Designing a minibinder for Csac_2148

The target is the UPF0102 protein Csac_2148 from Caldicellulosiruptor saccharolyticus.

Target sequence: MNKRELGNSGEEKAVEFLKKMGYEILHRNFRCKLGEVDIIAKEGNTIVFVEVKTRRSLKFGYPSEAITMTKQRHLKRVAEYFVQRQKAKNCMYRFDVVEVYMNVKNEVLDINLIKNAF

Starting binder, 64 residues: MPERIIPRRLIASPDPKTGRLRYKLYAEDENGEVRRLIIPRSAVPAVLRQLPPEAAARFRRQLQ

This is the structural model for those sequences.
């Protein structure tokens, strides 16, 4: 399985997990001129921008720690763009990370949902 | 004798069955291998004191 296929599989598992946790999925692979977001979801009245990190091993450390300040700024700009287009005024929003650890058989070894990641 | 471990990261992540938080410690053993341990809530303060400051701050943010 190549990197693209691994990332796509991890995102599918993240979506399934988020739905089980009560998130409503609004968009996948949302793209605008300001950047991209893997998943836009809703938890209660909060819009949640989710980044998915997919890994095969714990040996490469801690995937969510690698979200750079540059990436964070882009995500915040995308969030403001998206929220401005919503019907409800002053929508609350946040940024979550989902880490997906998968083996070579495409089986999920572990999933972490890290709320308020940044 | 118990193995020495070096705490590197602590996260709180909901259990999909119950919705309650589980506390996951990622630590290096003396061989540099990363281990994942589920720890009780009561162990969290002691682990936080051993974490790098940025890792402790990231964990505390999750609880807000």
């Amino acid at each position: 399985m190549n990197k693209r296929e691994l990332g796509n599989s991890g995102e599918e598992k993240a979506v399934e997990f988020l739905k089980k946790m009560g998130y409503e999925i609004l968009h996948r692979n949302f793209r605008c001129k300001l950047g991209e977001v893997d998943i836009i979801a809703k938890e209660g009245n909060t819009i949640v921008f989710v980044e998915v990190k997919t890994r095969r091993s714990l040996k490469f450390g801690y995937p969510s720690e690698a979200i750079t300040m540059t990436k964070q700024r882009h995500l915040k700009r995308v969030a403001e763009y998206f929220v401005q287009r919503q019907k409800a005024k002053n929508c609350m929003y946040r940024f979550d990370v989902v880490e997906v650890y998968m083996n070579v058989k495409n089986e999920v070894l572990d999933i972490n949902l890290i709320k308020n990641a940044f | 004798m118990p193995e020495r471990i070096i705490p590197r990261r602590l996260i709180a992540s909901p259990d999909p069955k119950t919705g309650r938080l589980r506390y996951k410690l990622y630590a290096e053993d003396e061989n540099g291998e990363v281990r994942r341990l589920i720890i009780p809530r009561s162990a969290v303060p002691a682990v936080l004191r051993q974490l790098p400051p940025e890792a402790a701050a990231r964990f505390r943010r999750q609880l807000q």

Every structure and binding outcome here is computed, not measured.

1. Do the binder replacements R9S, P14T and V34T affect binding? Prediction: yes, it weakens sharply. In the starting binder, R9 forms a salt bridge with target E99, P14 rests against target M21 and L113, and V34 against target L58, K59 and Y62. The mutant has no reliable pose, so the cause stays open.

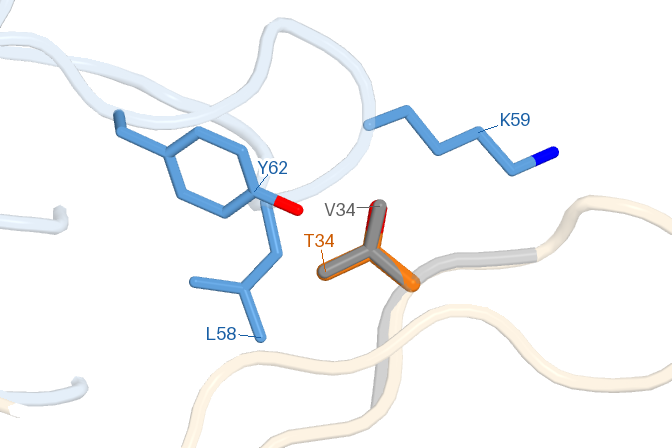
V34T overlaid on the starting pose beside target L58, K59 and Y62, with the old side chain gray, the new one orange and target residues blue. These views use one predicted model apiece and draw its polar contacts as dashes; some don't hold up in repeat predictions, and the text doesn't count them.

2. Does the binder bind better with P16I and V34H? Prediction: yes, better. Loop residue 16 keeps target F17, adds D110 and I111, and hydrogen-bonds through its backbone to target K20, plausibly helped by losing proline's constraining ring. H34 sits against target G61 and Y62. This pair becomes the running best.

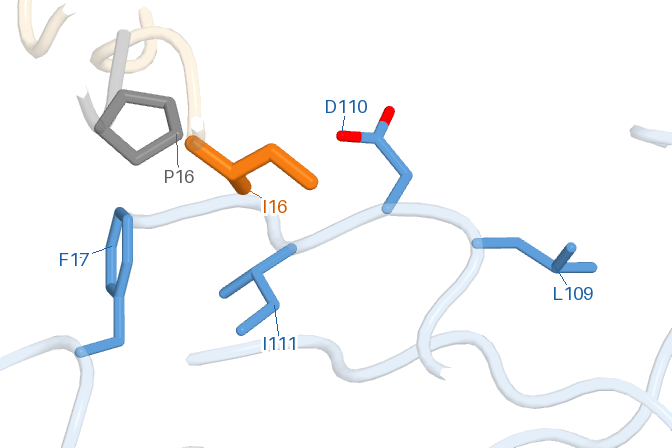
P16I near target F17, D110 and I111, with the old binder overlaid on the new pose.

3. If we introduce G19R and R36F, does binding go down? Prediction: yes, it drops steeply. R19 gains a hydrogen bond to the target's K20 backbone. But in the third strand, R36 had paired with target D110 and leaned on F60, and phenylalanine holds neither. Losing that charge pair may outweigh the gain.

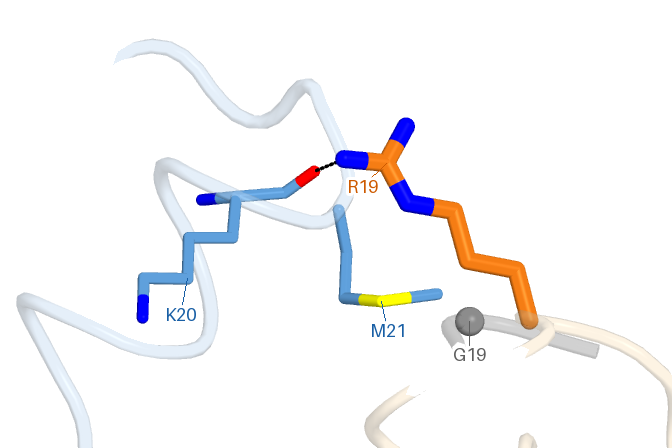
G19R beside target K20 and M21.

4. Would Y26L and I38P help or hurt the interaction? Prediction: hurt, badly. Leucine keeps tyrosine's contact with target Y62 but cannot hydrogen-bond to target N112. Position 38 makes no lasting target contact, yet proline could distort its strand, which might explain why binder R9 and K24 also lose bonds.

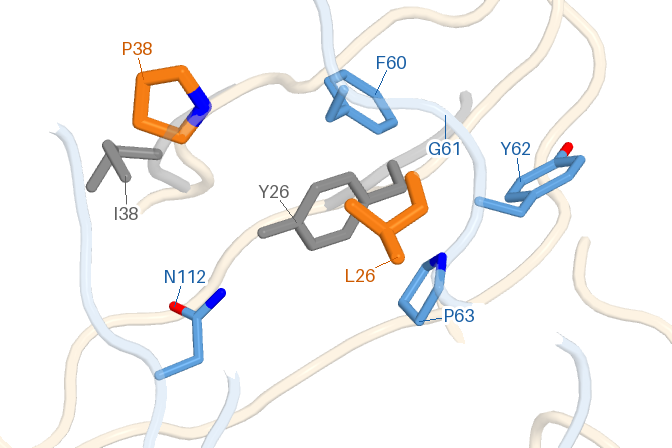
Y26L and I38P, with target F60 through P63 and N112.

5. Does the mutant with I11K and S13A weaken or strengthen the association? Prediction: it weakens it greatly, leaving no dependable pose. In the first strand, I11 had nestled against target N112 and I114, while S13 hydrogen-bonded to the target's L113 backbone. A charge in that snug spot, or the missing hydroxyl, could be responsible.

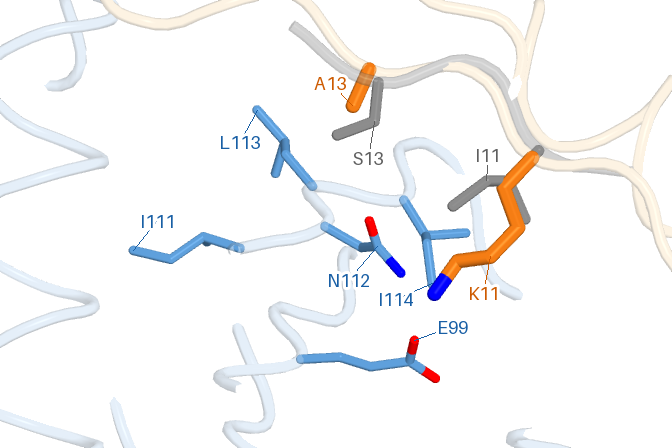
S13A and I11K overlaid on the earlier pose, near target N112, L113 and I114.

6. Do I11H, K17Q and Y26L change how the binder binds? Prediction: yes, binding is much weaker, and the pose is uncertain. Binder K17 only grazed target K20, so the likelier causes are a polar ring at 11, beside target I114, or the loss of tyrosine at 26.

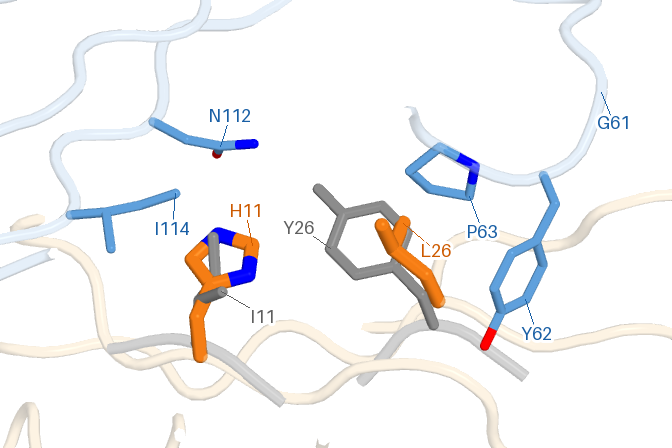
Y26L and I11H with target Y62, N112 and I114.

7. Is binding better with S13F and R61M? Prediction: no, far worse, with no trustworthy pose. Phenylalanine replaces the small serine bonded to the target's L113 backbone. In the second helix, methionine removes an arginine that lay against target N116 and F118 and bonded to the latter's backbone. Neither new side chain can supply such a bond.

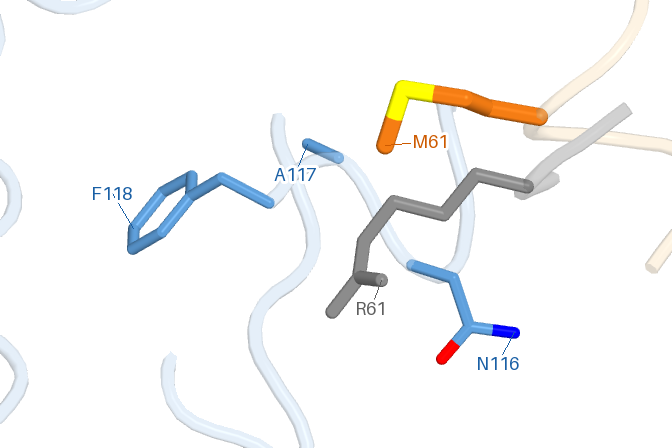
R61M beside target N116, A117 and F118.

8. With K17V and Y26M, does binding fall? Prediction: no, it holds about steady, and the running best stays. M26 gives up target Y62 and the hydrogen bond to N112, while the V17 backbone bonds to target K20. Tyrosine therefore seems dispensable here, and its loss alone may not explain the Y26L mutants.

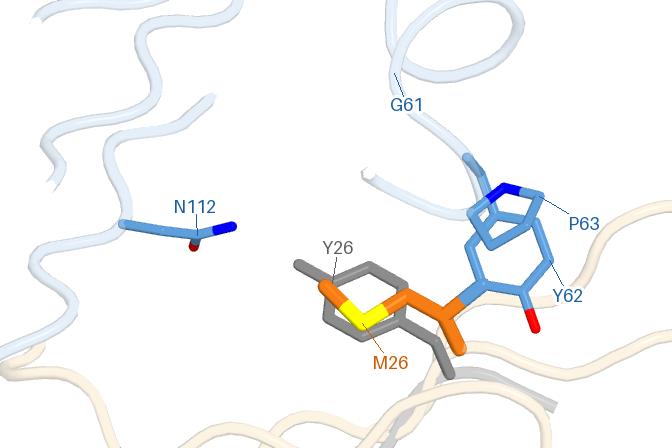
Y26M with target G61, Y62, P63 and N112.

9. Would K24Y and H34T help or hurt? Prediction: hurt, severely. From the second strand, K24 forms a salt bridge with target D110 and hydrogen bonds to N112 and the I111 backbone. Tyrosine keeps none of these, and T34 only brushes target F60, G61 and Y62. The lysine looks like the larger loss.

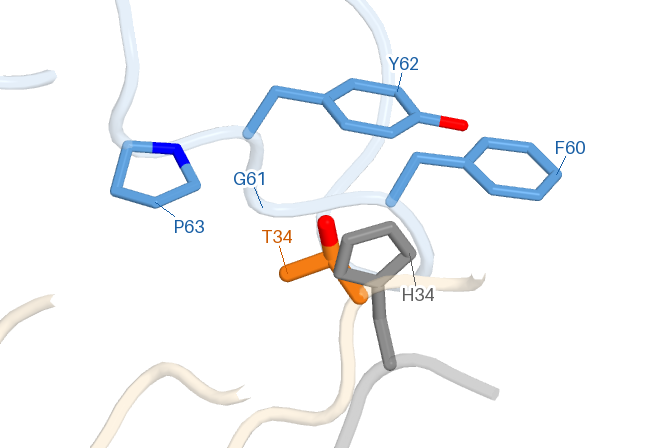
H34T beside target F60 through P63.

10. Does the mutant with R9Q, Y26W and R41E bind more weakly or more strongly? Prediction: neither, so it is set aside. Q9 trades the salt bridge with target E99 for contact with P63. W26 exchanges target N112 for a hydrogen bond to the G61 backbone and lies against Y62 and P63. Position 41 makes no lasting target contact. Gains and losses may cancel.

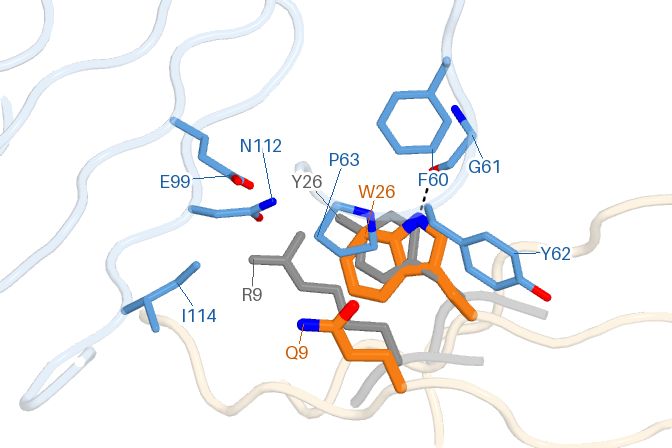
Y26W and R9Q with target F60 through P63, E99 and N112.

11. Do R8P, K17P and K24R affect binding? Prediction: yes, it weakens dramatically. Arginine preserves the links to target D110 and N112 but loses the I111 backbone, and binder I16 lets go of D110 and I111. Positions 8 and 17 had only faint contacts, though prolines there could reshape the first strand and loop.

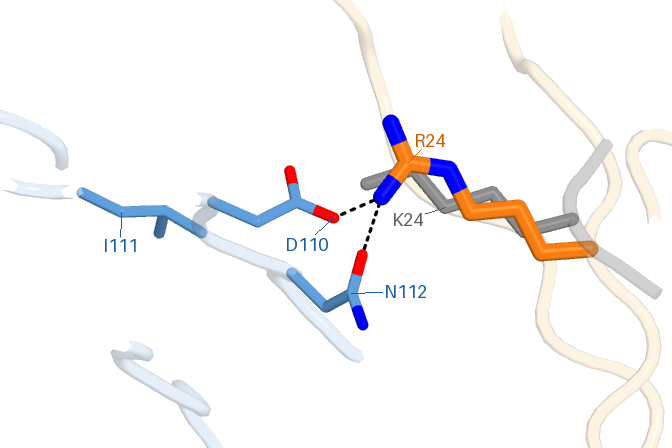
K24R beside target D110, I111 and N112.

12. Does the binder do better with R9Q and H34N? Prediction: yes, binding improves. Q9 again gives up target E99, but now rests on P63 and S64 and hydrogen-bonds to the S64 backbone, a role that suits its neutral amide. N34 retains target Y62 while releasing G61. Both replacements join the running best.

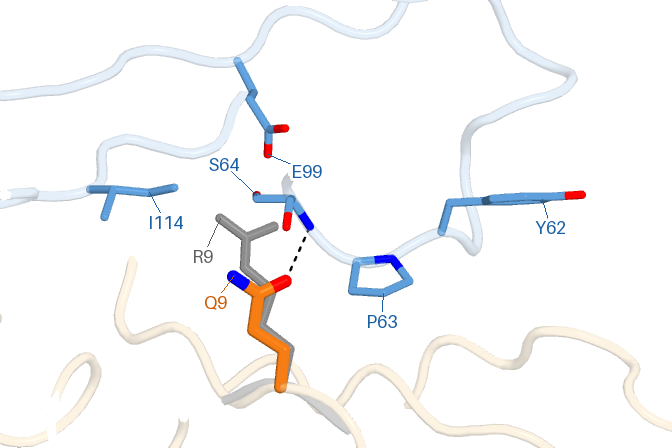
R9Q with target Y62, P63, S64 and E99.

13. If we add R36M and Q64M, does binding go down? Prediction: yes, a long way. Methionine is long like arginine but uncharged, and M36 holds neither target D110 nor F60. Binder K24 also loses the I111 backbone. Position 64 just skims target N116 either way, which points toward 36 as the cause.

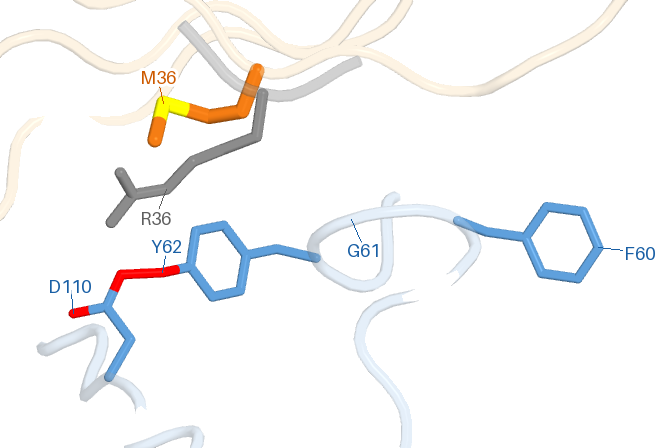
R36M with target F60, G61, Y62 and D110.

14. Would A12M, K17D and Y26W help or hurt? Prediction: help, and all three enter the running best. W26 covers target G61, Y62 and P63 as tyrosine did, but swaps the N112 hydrogen bond for bonds to the F60 and Y62 backbone. Binder R58 also reaches target A66. M12 and D17 make little or no contact, so tryptophan is a tempting explanation, though its earlier mutant showed no predicted gain.

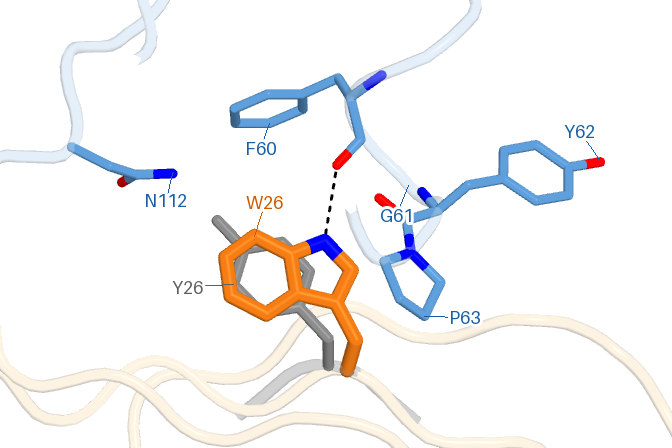
Y26W with target F60 through P63 and N112.

15. Does the mutant with Q9L and R36K weaken or strengthen the association? Prediction: it weakens it drastically. Lysine keeps target D110 and F60. Leucine keeps target P63 but has no amide to bond to the S64 backbone, and binder W26 loses its hydrogen bonds too. Charge at 36 seems insufficient to protect this polar network.

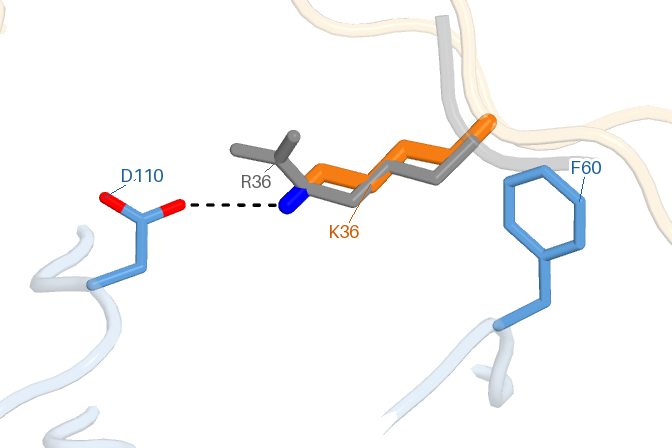
R36K beside target F60 and D110.

16. Do I16F, R36P and R49A alter binding? Prediction: yes, it weakens. The larger F16 keeps isoleucine's partners and adds target V108 and a backbone bond to K20. P36, however, abandons target D110 and F60, and binder W26 loses part of its hold. Position 49 has no lasting target contact. The gains at 16 may soften the loss at 36.

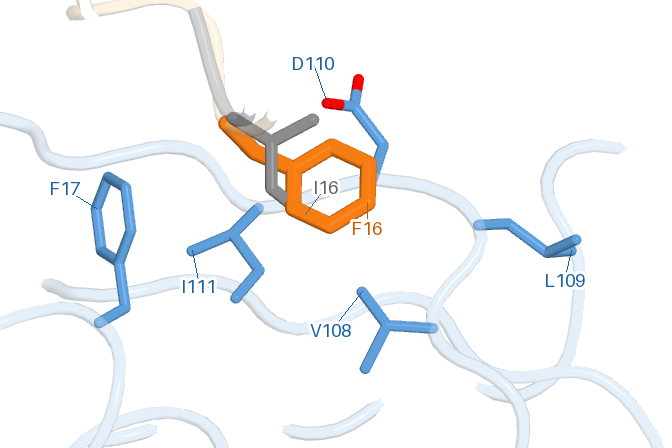
I16F with target F17, V108, D110 and I111.

17. Is binding better with Q9N, I16T and R36E? Prediction: no, much worse, with no credible pose. Asparagine may be too short to reach target S64, threonine offers less hydrophobic surface to F17 and I111, and glutamate would be expected to repel D110. Their effects cannot be separated.

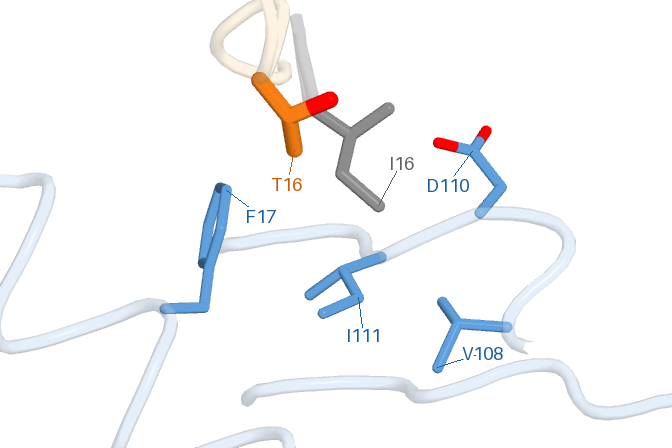
I16T overlaid on the earlier pose near target F17, V108, D110 and I111.

The overall best is mutant 14, which carries R9Q, A12M, P16I, K17D, Y26W and V34N relative to the start. It is predicted to bind far better than the starting design, with a confidently modelled interface.

Final sequence: MPERIIPRQLIMSPDIDTGRLRYKLWAEDENGENRRLIIPRSAVPAVLRQLPPEAAARFRRQLQ

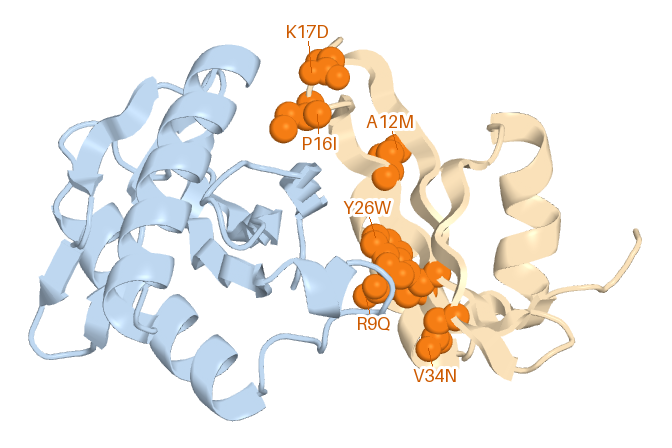
The final complex, with the target pale blue, the binder pale orange and side chains that differ from the start as orange spheres.

What does this target want? No replacement was tested alone, so each preference is an inference. Around target D110 through I114, the predictions favor binder K24 and R36 pairing with the aspartate, a hydrophobic I11 against I114, and a small, hydrogen-bonding S13 at the L113 backbone. Nearby, P14 rests on target M21 and L113, and a sizeable hydrophobic residue at 16 covers F17 and I111.

Along the target's F60 through S64 stretch, the predictions favor side chains that both pack and bond to backbone, namely Q9 and W26, with N34 against Y62. The binder's second helix adds R58 at target A66, R61 at N116 and F118, and Q62 at I114.

The salt bridge to target E99 appears expendable. The predictions argue against replacing K24 or R36, even with another positive residue, against putting polar or charged side chains at 11, against removing the hydroxyl at 13, and against introducing prolines into the strands.